A phenylalanine on one of the target's helices, with a leucine one turn along, offered a hydrophobic patch on which a loop of the starting binder rested. The target was a HigA-family addiction module antidote protein from an Alphaproteobacteria bacterium, and the binder was a helical minibinder of 93 residues. All structures and outcomes here were computed, and none was tested by experiment.

Target: MAINRKDLDAGVVDFAGLVSGEKIAPIHPGEILGEMIRSRNITPYRVAKDTKMPLTRLTAILGGSRAITADTSIRLGKYFGQGPAFWLNLQAAYGIRKALADEDAFQGIEPLVESG

Starting binder: DEIKKELKKLTDDAFKKSKNGFFEGSSAKKLFEDNKKELVEIAMKVNPEIFENPDDAYFYLKVAFKHIQEKGKKYSDEEIIELIVSLFIIGSQ

Modelled complex:
């Protein structure tokens, strides 16, 4: 699906209708971490050693097979100069977006109705 | 709702920058580089508890750009902008 140039110039493009059903897969925070490690020209081995976590934990996180926990988030945040919750919040957002890809799993759950 | 208005304004501004031919064959890489300052600003406004400094938002967006490029599907410039903008709405409902 492509945007019509005439409609865009007139300002009538509906962005909600532009996604042709193709969605970007949720980005595991390990991919963000991998880019950060590469950009600082250090190795996963050095990161694991300096943050005092097992290398196998770190490589599983980088590979996308293991979730970032609060403990890991604090270690990485301290090491890279971020807030303690940055990586945990990315993990939470990833988990929610991944779960919502199964649109049927949550169908029919209604908000609690309060009796006034 | 003010966040949605600000996001729409910033994406509209990015589209205005592209109206002079940006829609025809521009790569996601060029689109990201031409708009990265605005995209980082949007990310920090929509998810302030996640992106407390611009470097974190930048690395997140860089990975998103790689995802779009690596899918192997041709996207129009508009689809690329929409996909990038949709990544900013993580957790905001």

The binder's third helix lay along target Glu31 to Ser39, and its fourth reached target Ile24 and Ile27. Each candidate was built on the best design so far, called the reference, and compared with it. Edited residues always belong to the binder.

## Candidate 1

The edit was glutamine in place of Glu79, a fourth-helix residue with no steady target contact. Predicted binding was essentially unchanged, and the reference stayed. Gln79 found no partner either, so the charge probably mattered little in this pose.

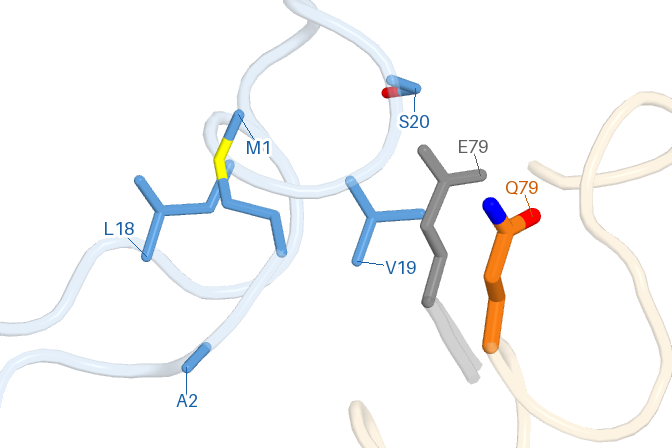
Glutamine in place of Glu79 near target Leu18, Val19 and Ser20, with the old side chain gray, the new one orange and target residues blue. These views use one predicted model apiece and draw its polar contacts as dashes; some don't hold up in repeat predictions, and the text doesn't count them.

## Candidate 2

Aspartate went in place of Asn20, a loop residue without steady contact, and lysine in place of His67, which had hydrogen-bonded to target Glu31 from the third helix. The candidate ranked higher and became the reference.

Lys67 formed a salt bridge with Glu31 and lay against target Ile24 and Ile27, while Asp20 only grazed target Glu35. Lysine's hydrocarbon stem and charged tip seemed suited to an acid bordered by isoleucines. However, the edits were not separated, and a pose shift also brought binder Ile42 onto target Ile3, Leu8 and Phe15.

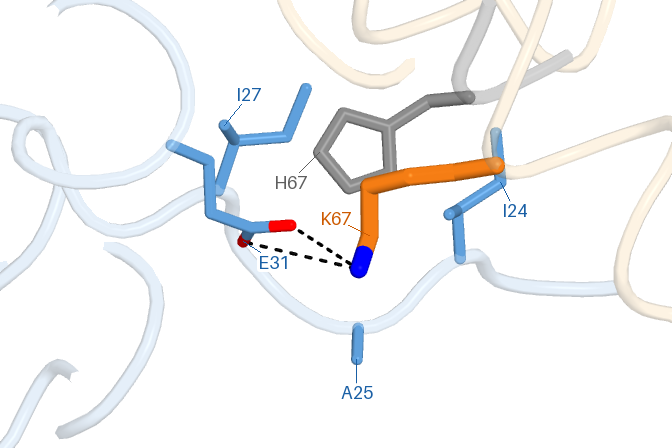
Lysine in place of His67, with target Ile24, Ile27 and Glu31.

## Candidate 3

Phenylalanine was tried in place of Leu83, which sat in the fourth helix against target Glu22, Lys23 and Ile24. It came out behind in the prediction and was dropped.

The ring touched target Ile24 and Ile27, but the binder moved, losing the hydrogen bond from its Asp56 to target Gln82 and the contact of its Tyr60 with Ile27. The bulkier side chain may have pushed the binder out of register.

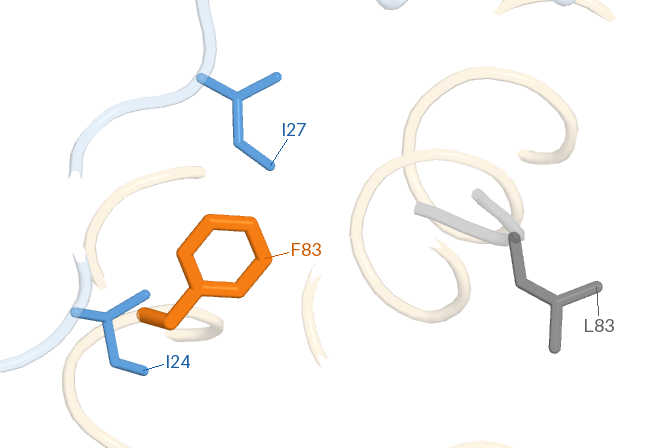
Phenylalanine in place of Leu83, with target Ile24 and Ile27 and the old binder overlaid on the new pose.

## Candidate 4

This candidate had valine in place of Thr11, lysine in place of Val46 and serine in place of Ile89. Thr11 had touched target Pro44, and the other two target Phe15. Predicted binding was stronger, and all three edits were carried forward.

Val11 and Lys46 made no steady contact, while Ser89 made a backbone hydrogen bond with target Arg97. Binder Ile42 left the target, Lys71 bonded to the backbone of target Lys23, and Lys73 reached target Glu22. The gain may have come from this repositioning as a whole.

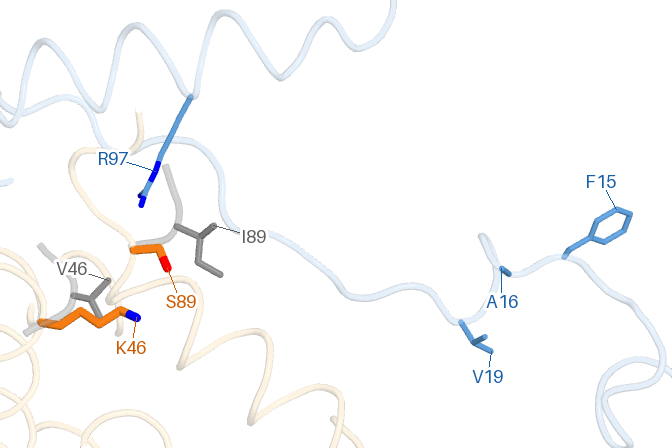
Serine in place of Ile89 and lysine in place of Val46, with target Phe15, Ala16, Val19 and Arg97.

## Candidate 5

The loop before the third helix received tyrosine in place of Glu52 and histidine in place of Asn53. The old residues had brushed target Gly81, Gln82 and Gly83. The pair ranked lower and was discarded.

Neither ring found a steady partner, and binder Ile50 and Asp56 lost their packing against target Phe86 and Gln82, respectively. The added bulk possibly unsettled the loop.

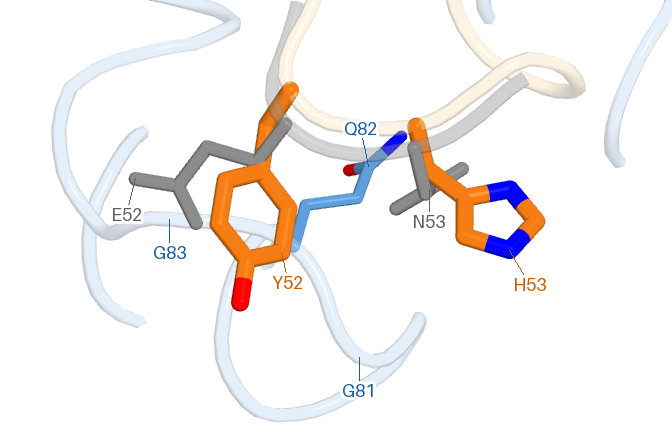
Tyrosine in place of Glu52 and histidine in place of Asn53, with target Gly81, Gln82 and Gly83.

## Candidate 6

Glutamate in place of Lys67, the salt-bridge partner of target Glu31, came with methionine in place of Gln93, which had skimmed target Ile96. Predicted binding was greatly reduced, so neither was kept.

Glu67 put a negative charge beside Glu31 and no longer rested on target Ile24 or Ile27. Met93 touched target Arg97. Repulsion was the likeliest cause, though it was not isolated.

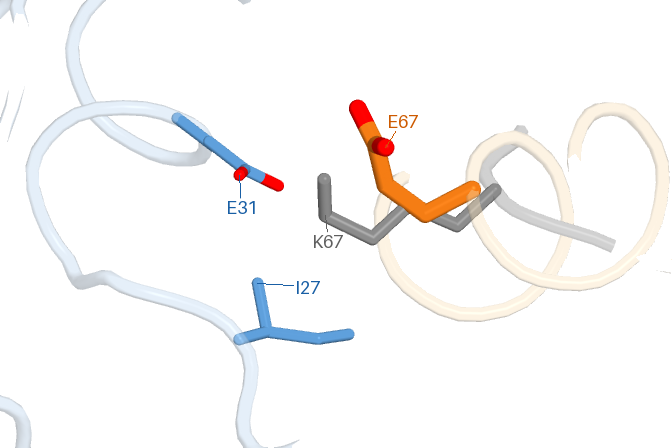
Glutamate in place of Lys67, with target Ile27 and Glu31 and the old binder overlaid on the new pose.

## Candidate 7

In the first helix, phenylalanine went in place of Leu7, which had no steady contact. The candidate ranked about level, and the reference stood. The ring also stayed clear of the target, apparently adding nothing.

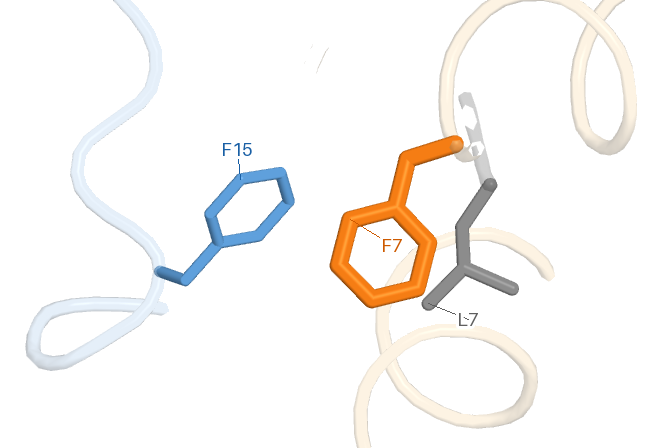
Phenylalanine in place of Leu7, with target Phe15 and the old binder overlaid on the new pose.

## Candidate 8

The same helix took leucine in place of Lys4, another residue out of steady contact. This candidate was superior by the score and became the reference.

Leu4 made no steady contact, and the shifted pose lost the salt bridge between binder Lys73 and target Glu22. The contacts did not explain the gain.

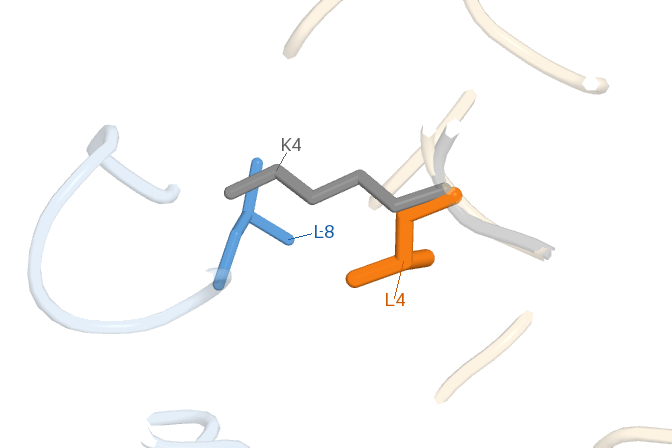
Leucine in place of Lys4, with target Leu8 and the old binder overlaid on the new pose.

## Candidate 9

The edits were phenylalanine in place of Asp1, tyrosine in place of Glu52 and glutamate in place of Asp56. Asp1 had been free, Glu52 had grazed target Gly83, and Asp56 had hydrogen-bonded to target Gln82 while touching target Phe86. Predicted binding was weaker, and the set was dropped.

Phe1 stayed free, Tyr52 only brushed target Asn89, and Glu56 kept its packing but lost the hydrogen bond. Tyr52 had also featured in candidate 5, which made it a suspect, though an unproven one.

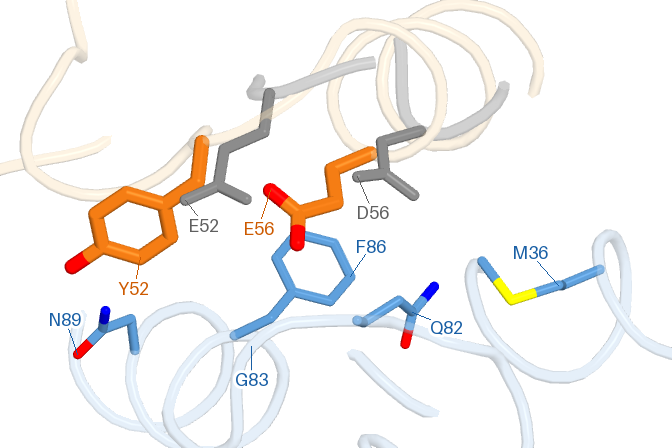
Glutamate in place of Asp56 and tyrosine in place of Glu52, with target Gln82, Gly83, Phe86 and Asn89.

## Candidate 10

This candidate combined glutamate in place of Lys8, leucine in place of Lys67 and asparagine in place of Ser86. Lys8 had been free, Lys67 had paired with target Glu31, and Ser86 had skimmed target Arg97. It came out far behind in the prediction and was set aside.

Leu67 touched target Ile27 and Glu31 but could form no salt bridge. Glu8 stayed free, Asn86 met target Ser20, and binder Phe59 slipped off target Glu35 and Ser39. Together with candidate 6, this suggested that position 67 needed its positive charge.

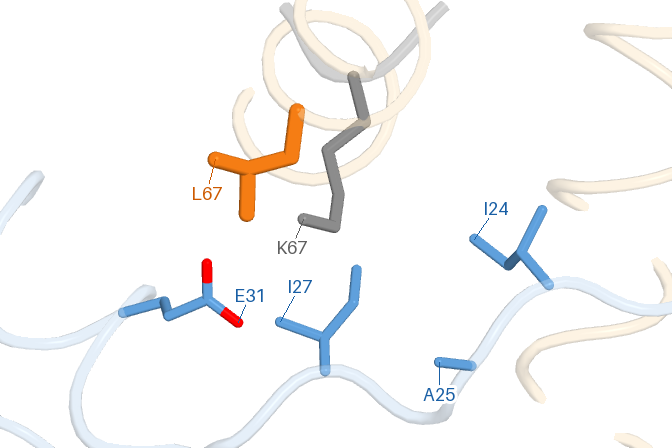
Leucine in place of Lys67, with target Ile24, Ile27 and Glu31.

## Candidate 11

Valine went in place of Ile50, which rested on target Phe86, and valine in place of Phe59, which covered target Glu35, Met36 and Ser39. Leucine in place of Ser89, the partner of target Arg97, completed the set. The candidate ranked much lower and was not kept.

Val50 moved to target Leu90, Val59 fell short of Ser39, and Leu89 traded the hydrogen bond for contact with target Val19. The smaller valines plausibly left the interface underfilled, though no edit was tested alone.

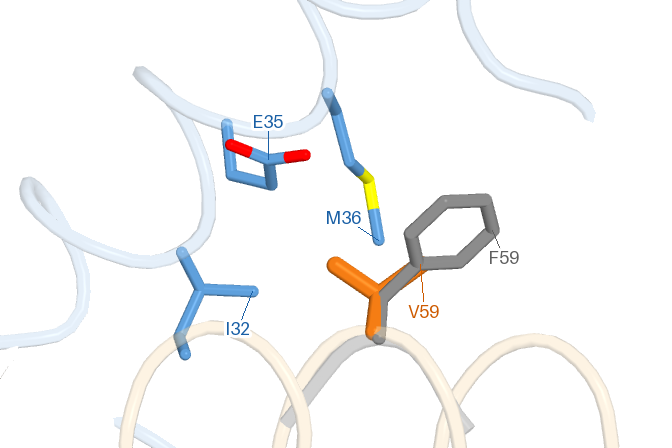
Valine in place of Phe59, with target Ile32, Glu35 and Met36 and the old binder overlaid on the new pose.

## Candidate 12

Here the edits were lysine in place of Leu4, leucine in place of Ile50 and lysine in place of Tyr60. Leu4 had been free, Ile50 had touched target Phe86, and Tyr60 had lain against target Ile27, Ile32 and Leu90. The candidate was far inferior by the score and was discarded.

The prediction could not place the binder reliably, so no new contacts could be read. Earlier references had tolerated Lys4 and Leu50 was conservative, leaving a charge in the hydrophobic patch at position 60 as the most plausible cause.

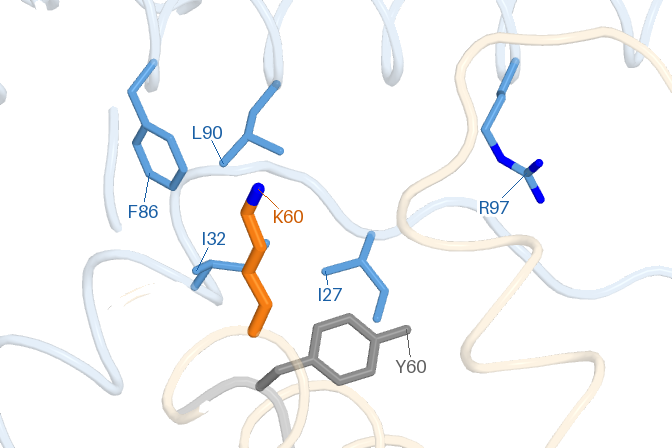
Lysine in place of Tyr60, with target Ile27, Ile32, Phe86 and Leu90.

## Candidate 13

Glutamine in place of Glu49, which had a backbone hydrogen bond with target Asn89, accompanied glutamate in place of Asp56, the partner of target Gln82. Predicted binding was about the same, and the reference remained.

Gln49 preserved the bond, while Glu56 still touched target Gln82 and Phe86 and now bonded to the backbone of target Gly83. Either acid seemed workable here, so Glu56 alone probably did not account for candidate 9.

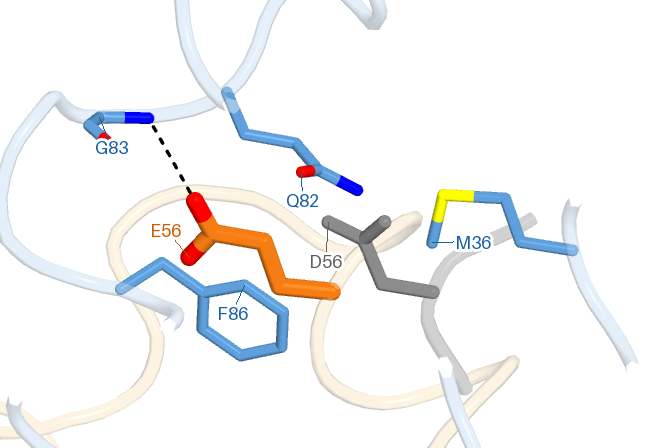
Glutamate in place of Asp56, with target Gln82, Gly83 and Phe86.

## Candidate 14

Valine was tried in place of Tyr60, with lysine in place of Glu79. Tyr60 had spanned target Ile27, Ile32 and Leu90, and Glu79 had grazed target Glu22. Predicted binding was much weaker, and both edits were dropped.

Lys79 gained a salt bridge with Glu22, but Val60 no longer reached Ile27, and binder Leu83 lost target Lys23. Read alongside candidate 12, this suggested that position 60 needed size as well as hydrophobicity.

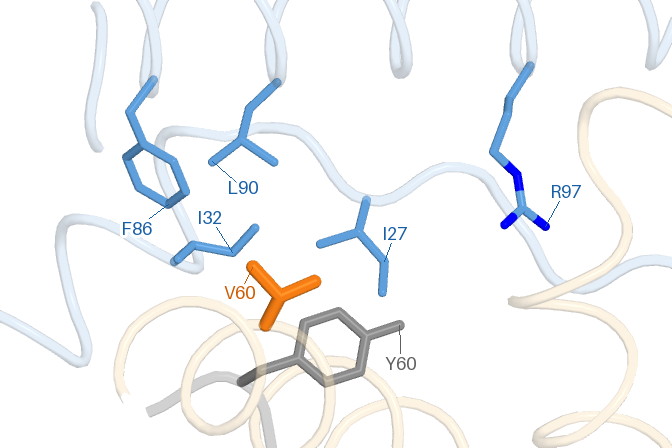
Valine in place of Tyr60, with target Ile27, Ile32, Phe86 and Leu90.

## Candidate 15

The second helix took phenylalanine in place of Lys46, and the fourth took serine in place of Glu82. Neither old residue had a steady contact. Predicted binding improved, making this the reference.

Phe46 met target Phe15, Ser82 settled against target Gly21 and Glu22, and the binder's first helix reached target Leu8 and Gly11. Aromatic packing may have helped, as may a small neutral residue beside Glu22, but their shares could not be separated.

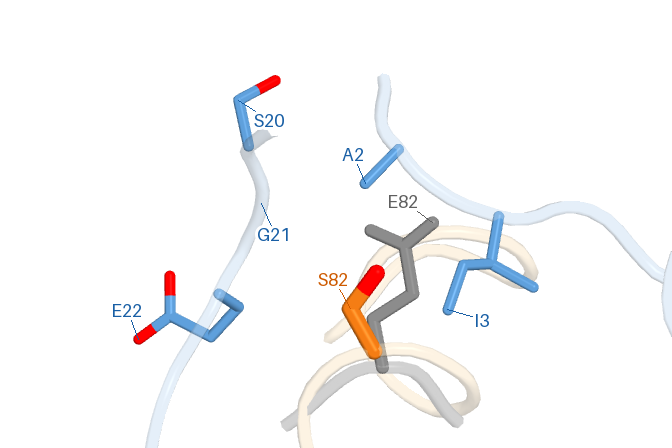
Serine in place of Glu82, with target Ser20, Gly21 and Glu22 and the old binder overlaid on the new pose.

## Candidate 16

Histidine went in place of Tyr75, a loop residue resting on target Glu22, and isoleucine in place of Leu87, which had brushed target Ile24. The candidate ranked lower, and the reference stayed.

Ile87 sat more firmly on Ile24, but His75 lost Glu22 and the binder's first helix gave up contacts with target Leu8, Asp9 and Gly11. The smaller ring may have contributed, though the distant losses had no evident explanation.

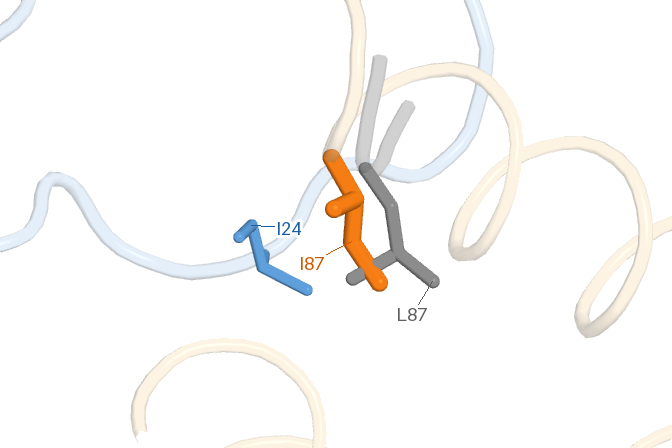
Isoleucine in place of Leu87, with target Ile24.

## The best design

Candidate 15 was the best overall, ranking far higher than the start, with a confidently predicted interface. It carried the new residues Leu4, Val11, Asp20, Phe46, Lys67, Ser82 and Ser89.

Final binder: DEILKELKKLVDDAFKKSKDGFFEGSSAKKLFEDNKKELVEIAMKFNPEIFENPDDAYFYLKVAFKKIQEKGKKYSDEEIISLIVSLFSIGSQ

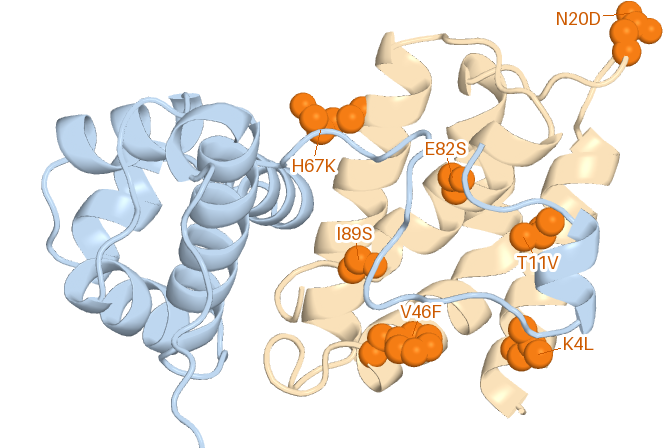
The whole final complex, with the target pale blue, the binder pale orange and side chains that differ from the start as orange spheres.

## What the target wanted

The predictions favored an interface centered on the binder's third helix, with large aromatics at position 59, over target Glu35, Met36 and Ser39, and at position 60, against target Ile27, Ile32 and Leu90. Lysine suited position 67 beside target Glu31, and binder Lys62 paired with target Glu35. Hydrophobic residues at binder positions 50 and 51 covered target Phe86, with either acid tolerated at 56 near target Gln82.

Along the target's N-terminal stretch, the favored design had binder Leu83 against target Glu22 to Ile24, a small Ser82 beside target Gly21, and Phe46 on target Phe15. Binder Lys71, Lys73 and Tyr75 surrounded target Glu22.

The predictions disfavored phenylalanine at binder position 83. On the less certain evidence of combined edits, they also argued against shrinking 59 or 60, putting a charge at 60, removing or reversing the charge at 67, and adding rings at 52 and 53.